# Minibinder variants against AlgB

The target is the alginate biosynthesis transcriptional regulatory protein AlgB from the PVC group of bacteria, possibly a single domain of it.

Target sequence: MNDYSNIRVLVVDDEPGIRDSLSAFLDDYGFDAMGCGSTEEARDLMIENTFDVCVVDLRLPGLSGEDLILLASKRFPSQRYIIHTGSISYNLPQELRAIGMRPEHVFHKPVRVLSMLVKRIKELAENPAAQLPLPKLQQAE

The site combines a helical surface with neighbouring loops, and a 93-residue minibinder meets it mainly through its own second helix.

Starting binder sequence: SREEIQREIRRELFRLKRKYGPRSRVARRMIRWFLYALGVFIAQGADAPSELLEMAREYREALKKLADTEQNRLAREAIKEIIEIKKRARREQ

Folding the sequences together gives this model.
């Protein structure tokens, strides 16, 4: 049995079928996963809970998933983010790259090899530096 | 109606998860993935039954390459039933 129970994952997706099924799948792999359907609900959960990784749909009621990530990254600096998008041609905008997101943190719906999502969540939880901006020494110039 | 067909496919996938899930972790994970994919196809406005059938056929081919363990045999049985769900749903269109 995989021992990922100490890794807390939030799935943010307004489609109940996607949200519930993906959360159940992650729980089956041993993560402590929960889901919510809006940026407002996600923010409230982040205030009340500690999450290691958030899997965020871009099209949400209220703020976009990108806006949620940008706001949450400032307030909850220990959290890491994965984008889960239905947009086939999505390119990671500079604002998200500036906070440390990289192309391997973007997954297109439906994820054909879900074990790759599991692997990425584990990697971000165990090595959060993989999603950080440039080191402070480089930025002091 | 299209929505009724989609709901029936979802009910059948849950039934299969209850049937095979306790006996095979491989089957359980596969069926959960199909439930997830169905939700995605519905949300995208795709022809969800056709997309699910194509995915099921691809998965069946991948399962044929796995070792002949009890877990893998149960997953192969489950995928055959998933393919039959689509055939029944299409017939009622």
């Amino acid at each position: 049995m995989n021992d990922y129970s100490n890794i807390r994952v939030l799935v943010v997706d307004d489609e109940p079928g996607i949200r519930d099924s993906l959360s159940a799948f992650l729980d089956d792999y041993g993560f402590d996963a929960m889901g919510c359907g809006s940026t407002e609900e996600a923010r409230d959960l982040m205030i009340e809970n500690t999450f290691d990784v958030c899997v965020v749909d871009l099209r949400l009621p209220g703020l976009s998933g990108e806006d949620l990530i940008l706001l949450a990254s400032k307030r909850f600096p220990s959290q890491r983010y994965i984008i889960h998008t239905g947009s086939i041609s999505y390119n990671l905008p500079q604002e998200l790259r500036a906070i440390g997101m990289r192309p391997e943190h973007v997954f297109h719906k439906p994820v054909r090899v879900l074990s790759m999502l599991v692997k990425r969540i584990k990697e971000l939880a165990e090595n959060p530096a993989a999603q950080l901006p440039l080191p402070k020494l480089q930025q002091a110039e | 109606s299209r929505e009724e067909i989609q709901r029936e496919i979802r009910r059948e996938l849950f039934r299969l998860k209850r049937k095979y899930g306790p006996r095979s972790r491989v089957a359980r994970r596969m069926i959960r993935w199909f439930l997830y994919a169905l939700g995605v196809f519905i949300a995208q406005g795709a022809d969800a039954p056709s997309e699910l059938l194509e995915m099921a056929r691809e998965y069946r081919e991948a399962l044929k390459k796995l070792a002949d363990t009890e877990q893998n045999r149960l997953a192969r049985e489950a995928i055959k039933e998933i393919i039959e769900i689509k055939k029944r749903a299409r017939r009622e269109q």

On the target, Ile18, Leu22, Phe25, Pro110 and Leu114 provide a nonpolar surface, accompanied by His84, acidic Asp28 and basic Arg112. All structures and effects on binding here are computed rather than measured, and may be mistaken. Each candidate mutates the parent, meaning the best binder so far, and is compared with it.

## Candidate 1

Tyr59 to Arg, in binder helix 3, gives a large predicted gain in affinity. The tyrosine has no stable contact with the target, and the arginine only grazes target Arg112, too little to explain an effect of this size. Arg59 is carried forward.

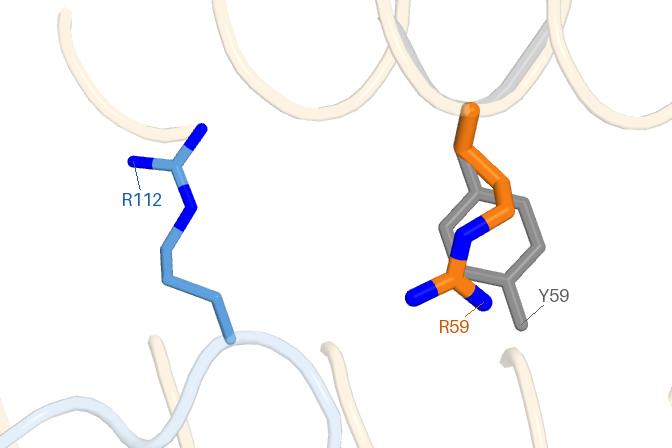
Tyr59 to Arg beside target Arg112, with the old side chain gray, the new one orange and target residues blue. These views use one predicted model apiece and draw its polar contacts as dashes; the text goes by what most predictions agree on, which may be fewer bonds.

## Candidate 2

Met55 to Arg, also in helix 3, leaves predicted binding essentially unchanged. Methionine rests against target Arg112, whereas arginine places a second positive charge near it. Flexible, solvated side chains may soften the expected repulsion. The parent keeps Met55.

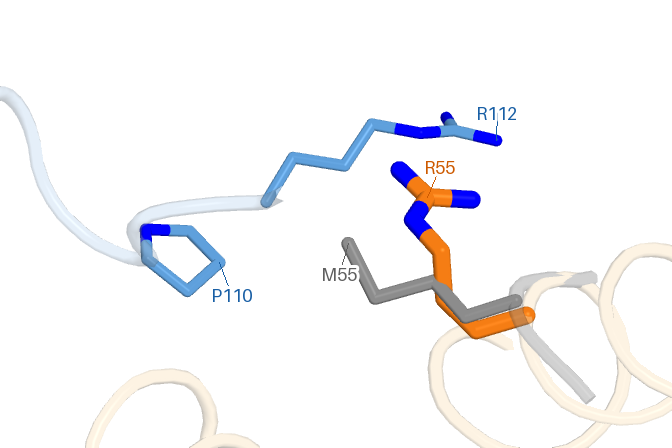
Met55 to Arg, with target Pro110 and Arg112.

## Candidate 3

With Arg32 to Met and Tyr36 to Ser, both in helix 2, predicted affinity falls sharply. In the parent, Arg32 lies against target Ala24, Phe25 and Asp28. Binder Tyr36 sits among target Ile18, Leu22, His84, Pro110 and Leu114, hydrogen bonding to His84 and the Val111 backbone.

The candidate cannot be placed reliably on the target. Losing either the charge or the ring could be responsible, and neither mutation is kept.

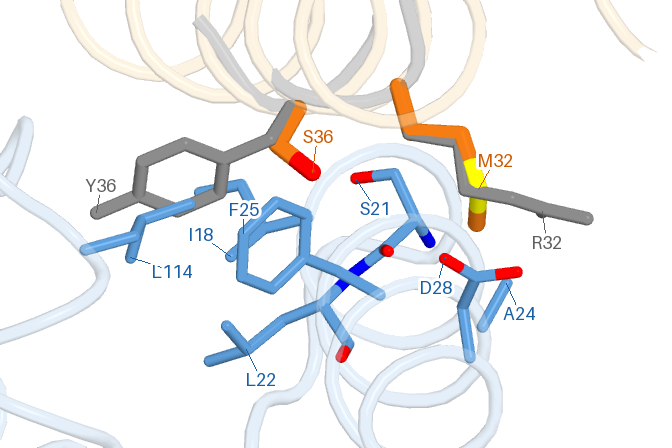
Arg32 to Met and Tyr36 to Ser, overlaid on the parent's pose near target Ile18, Leu22, Phe25 and Asp28.

## Candidate 4

Leu35 to Trp and Val40 to Leu, in helix 2, are together predicted to weaken binding greatly. Binder Leu35 only brushes target Ser21, while Val40 fits against target Ile18, Lys109 and Pro110. Both replacements are larger and no dependable binding geometry emerges, which suggests crowding at one or both positions. The parent stays.

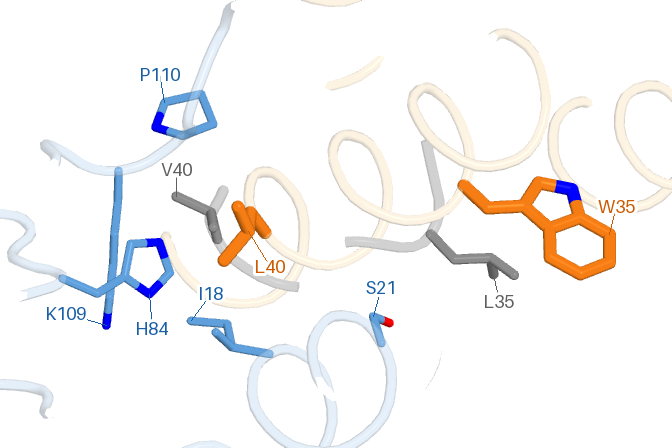
Leu35 to Trp and Val40 to Leu, with target Ile18, Ser21, Lys109 and Pro110.

## Candidate 5

Trp33 to Glu, in helix 2, is predicted to strengthen binding. Tryptophan touches target Leu114 and hydrogen bonds to the backbone of target Val111. Glutamate lies against target Val113 and Leu114 and bonds to the Leu114 backbone instead. A carboxylate is a good acceptor for a backbone NH, which may explain the gain, even though binder Met55 loses its contact with target Arg112. Glu33 joins the parent.

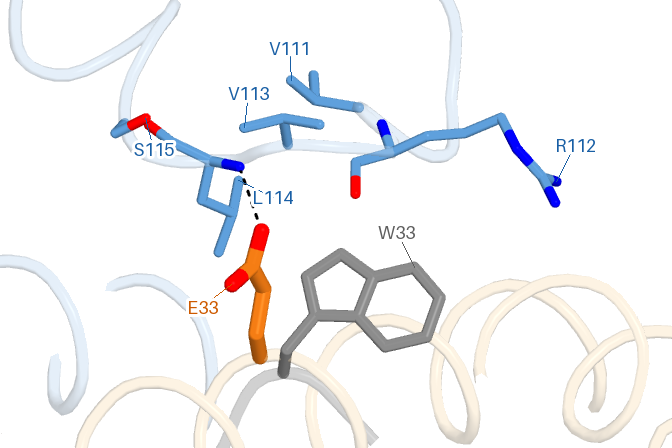
Trp33 to Glu, with the target stretch from Val111 to Ser115.

## Candidate 6

Arg59 to Glu, in helix 3, reduces predicted binding. In the current parent, Arg59 hydrogen bonds to the backbone of target Arg112, but glutamate makes no lasting target contact. Its inability to donate a hydrogen bond to a backbone carbonyl is a plausible cause. Arg59 remains.

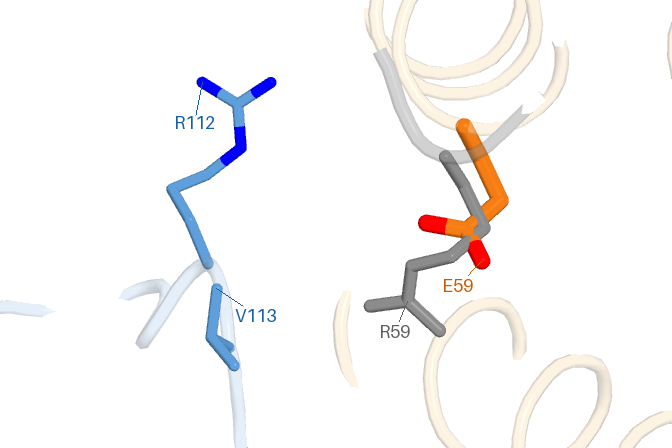
Arg59 to Glu, with target Arg112 and Val113.

## Candidate 7

Arg29 to Val with Phe41 to His, both in helix 2, brings a large predicted loss. Binder Arg29 forms a salt bridge and a backbone hydrogen bond with target Asp28 and touches target Tyr29. Valine offers only nonpolar contact with target Phe25 and Tyr29. Binder Phe41 rests on target Pro110, which the smaller, more polar histidine hardly reaches. The two effects cannot be separated, and the pair is dropped.

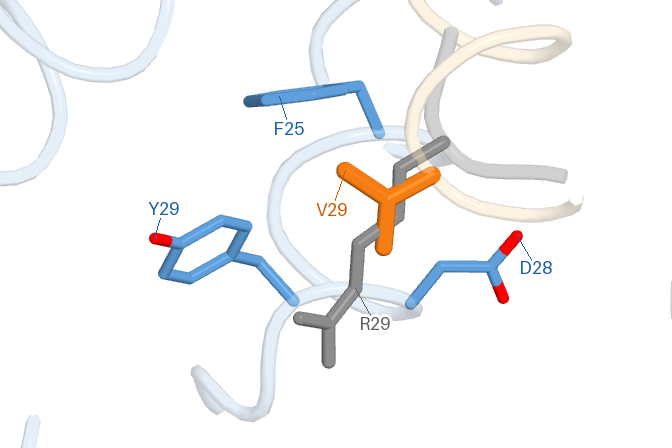
Arg29 to Val, with target Phe25, Asp28 and Tyr29.

## Candidate 8

With Tyr36 to Trp alone, predicted affinity falls steeply. The parent's tyrosine fits among the target's nonpolar residues while bonding to target His84 and the Val111 backbone. The tryptophan variant has no trustworthy modelled position. Its bulkier ring, lacking the hydroxyl, probably cannot reproduce that fit, so Tyr36 is retained.

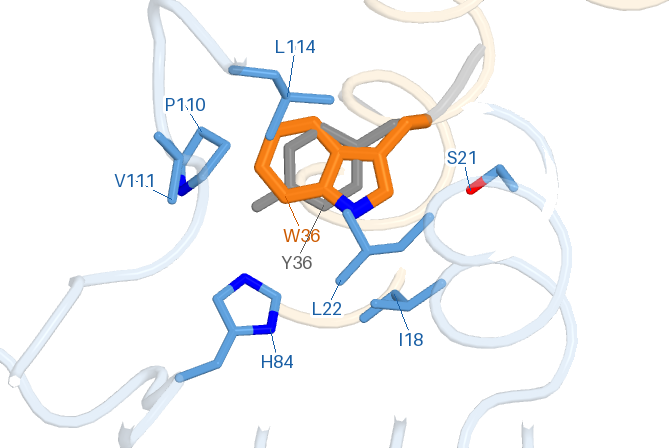
Tyr36 to Trp, overlaid on the parent's pose among target Leu22, His84, Pro110, Val111 and Leu114.

## Candidate 9

Arg32 to Val, in helix 2, greatly reduces predicted binding. Valine still touches target Ala24 and Phe25 but loses arginine's contact and salt bridge with target Asp28. Binder Arg28, Tyr36 and Phe41 also lose their packing against target Asp28, Leu22 and Pro110, respectively.

A new salt bridge from binder Arg10 to target Asp20 apparently does not compensate. The long, charged Arg32 may help seat the whole helix, and it stays.

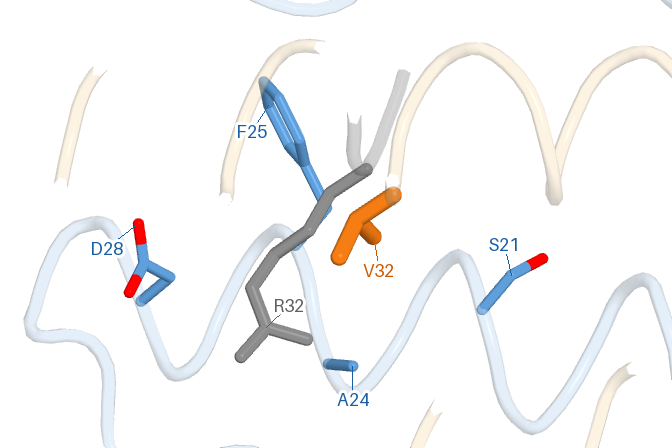
Arg32 to Val, with target Ser21, Ala24, Phe25 and Asp28.

## Candidate 10

Arg28 to Trp, in helix 2, is predicted to weaken binding substantially. Arginine's packing and salt bridge with target Asp28 give way to a hydrogen bond. Neighbouring binder Arg29 also loses its salt bridge and backbone hydrogen bond to that aspartate. A neutral indole seems a poor substitute for a positive charge here, and the parent is unchanged.

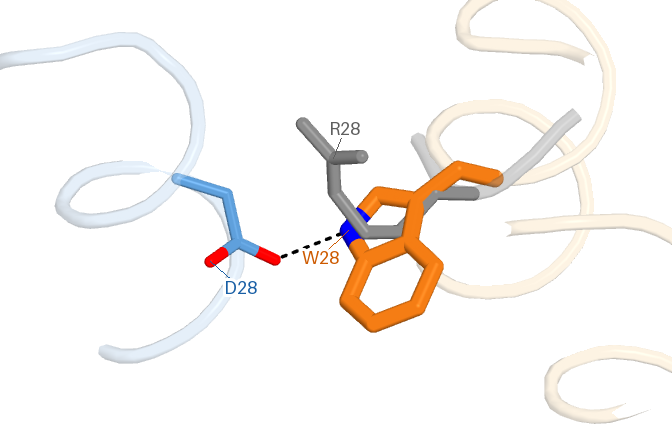
Arg28 to Trp, with target Asp28.

## Candidate 11

Tyr36 to Lys produces a large predicted loss. The tyrosine's packing and its hydrogen bonds to target His84 and Val111 have no counterpart to inspect, because the variant's placement is uncertain. Lysine lacks the flat ring and would bring a charge into largely nonpolar surroundings, both likely costs. It is not kept.

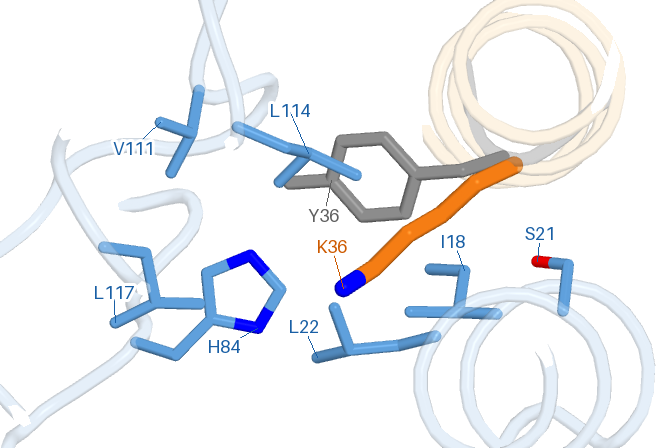
Tyr36 to Lys, overlaid on the parent's pose among target Ile18, Leu22, His84, Val111 and Leu114.

## Candidate 12

With Gly39 to Glu and Phe41 to Tyr, both in helix 2, predicted affinity rises. Glycine scarcely reaches target Gly17 and Ile18, whereas glutamate settles against both. Tyrosine preserves the aromatic contact with target Pro110. Added packing and a steadier helix without glycine could contribute, although neither mutation is tested alone. Both are carried forward.

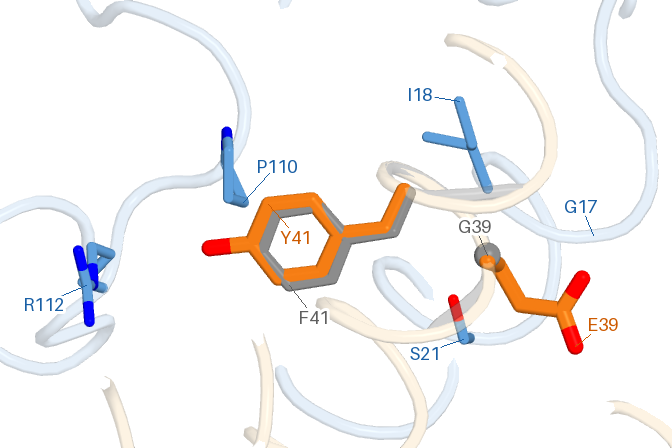
Gly39 to Glu and Phe41 to Tyr, with target Gly17, Ile18, Pro110 and Arg112.

## Candidate 13

Tyr36 to Asn and Tyr41 to Ile, in helix 2, sharply reduce predicted binding. Both parent rings contact target Pro110, and binder Tyr36 also bonds to target His84 and Val111. Without them, no reliable complex is modelled. Asparagine is probably too short to replace Tyr36, in line with the earlier losses there, but isoleucine's share is unknown. Both tyrosines stay.

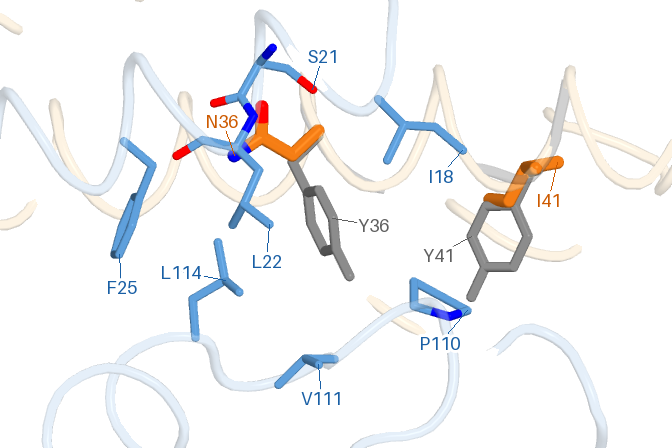
Tyr36 to Asn and Tyr41 to Ile, overlaid on the parent's pose near target Leu22, Pro110, Val111 and Leu114.

## Candidate 14

After Gln44 to Lys, in helix 2, predicted affinity holds about level. Either side chain hydrogen bonds to the backbone of target Lys109, suggesting that a long donor serves whether charged or neutral. The parent keeps Gln44.

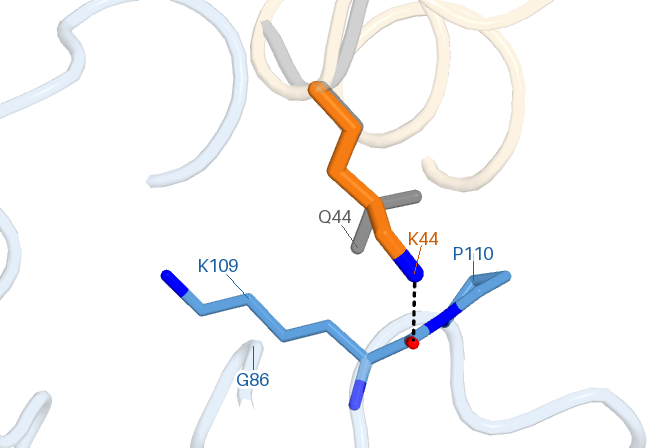
Gln44 to Lys, with target Gly86, Lys109 and Pro110.

## Candidate 15

Leu35 to Ile in helix 2 and Glu58 to Asp in helix 3 leave predicted binding about the same. Binder position 35 skims target Ser21 either way. The shorter aspartate loses the salt bridge to target Arg112, which gains a salt bridge with binder Glu51 and a hydrogen bond with binder Tyr41. These new partners may offset the loss. Neither mutation is adopted.

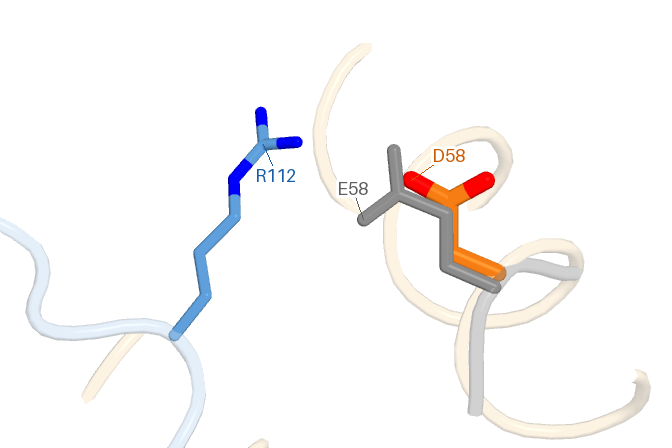
Glu58 to Asp, with target Arg112.

## Candidate 16

Glu39 to Gln, in helix 2, makes no appreciable difference to predicted affinity. The similarly shaped glutamine keeps the contacts with target Gly17 and Ile18, so the negative charge appears dispensable. Glu39 remains.

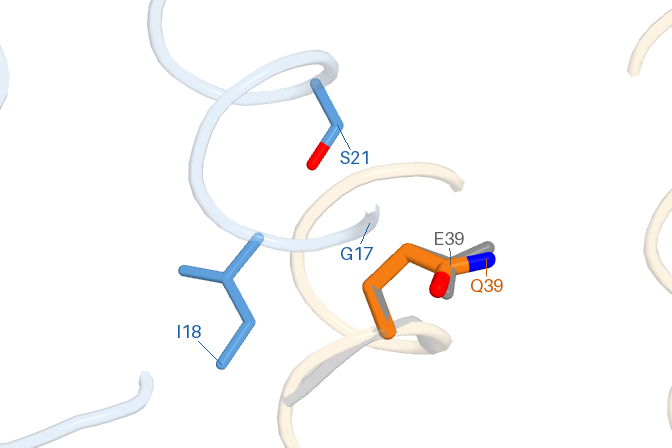
Glu39 to Gln, with target Gly17, Ile18 and Ser21.

## Candidate 17

With Arg29 to His in helix 2 and Lys86 to Ala in helix 4, predicted binding is improved. Histidine gives up arginine's bonds to target Asp28 and lies against target Phe25 and Tyr29. Binder position 86 has no persistent target contact before or after.

A ring may suit these aromatic neighbours, but valine touches the same pair in candidate 7, so those contacts alone do not explain the gain. Each candidate also carries a second mutation, leaving the credit unresolved. His29 and Ala86 are both kept.

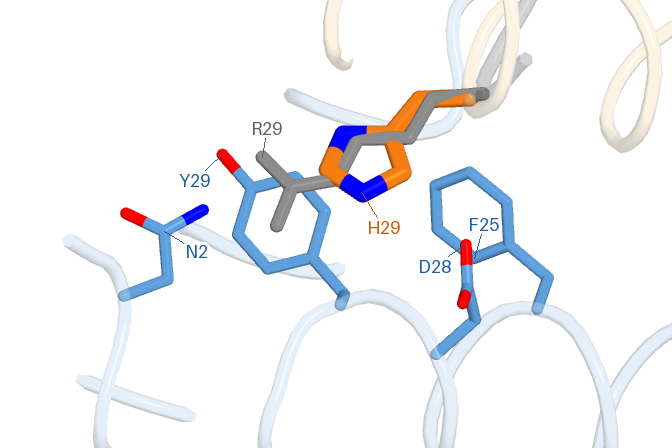
Arg29 to His, with target Asn2, Phe25, Asp28 and Tyr29.

## Candidate 18

Gln6 to Glu and Lys17 to Leu, in helix 1, leave predicted affinity roughly unchanged. Neither position steadily engages the target in either form, which fits the lack of effect. The parent stays.

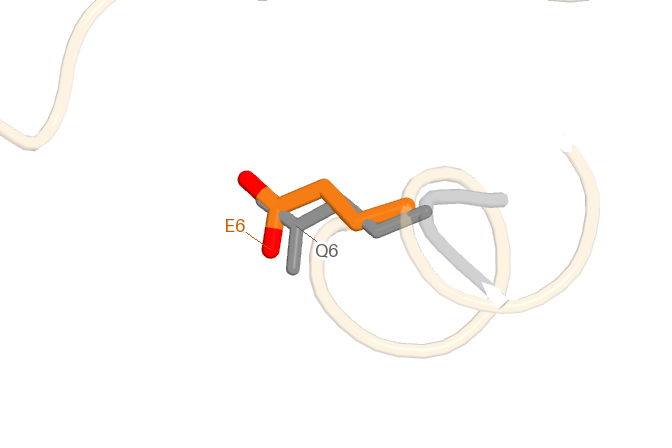
Gln6 to Glu, with no target residue close enough to be drawn.

## The final design

Candidate 17 is the best overall, with a large predicted gain over the start and a confidently modelled interface. It carries Arg29 to His, Trp33 to Glu, Gly39 to Glu, Phe41 to Tyr, Tyr59 to Arg and Lys86 to Ala.

Final binder sequence: SREEIQREIRRELFRLKRKYGPRSRVARHMIREFLYALEVYIAQGADAPSELLEMARERREALKKLADTEQNRLAREAIKEIIEIAKRARREQ

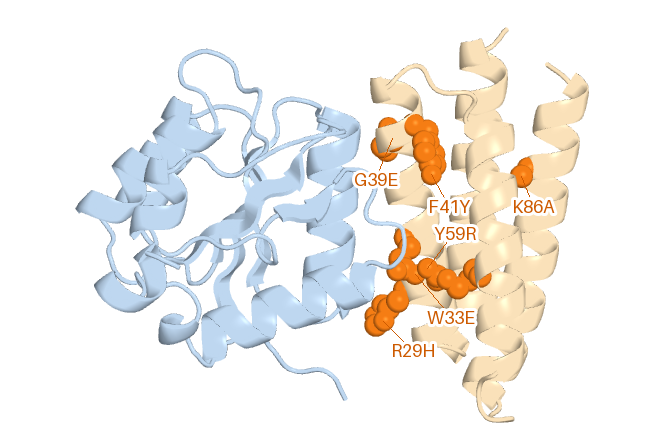
The whole final complex, with the target pale blue, the binder pale orange and side chains that differ from the start as orange spheres.

## What this target wants from a binder

The predictions favor an interface carried by binder helix 2. At its centre is Tyr36, whose ring meets target Leu22, Pro110 and Leu114 and whose hydroxyl can bond to target His84 and the Val111 backbone. Binder Arg28 and Arg32 supply long, positive side chains for target Asp28.

Around that core, the favored binder has an acceptor, Glu33, for the backbone of target Leu114, and a donor, Arg59, for the backbone of target Arg112. Glu or Gln at binder position 39 covers target Gly17 and Ile18, while Gln or Lys at position 44 reaches the backbone of target Lys109. Support for a compact Val40, an aromatic Tyr41 and His29 on the binder is less direct, since it comes from paired mutations.

The predictions argue against replacing binder Tyr36, exchanging Arg28 or Arg32 for a hydrophobic residue, putting an acid at position 59, or enlarging positions 35 and 40 together.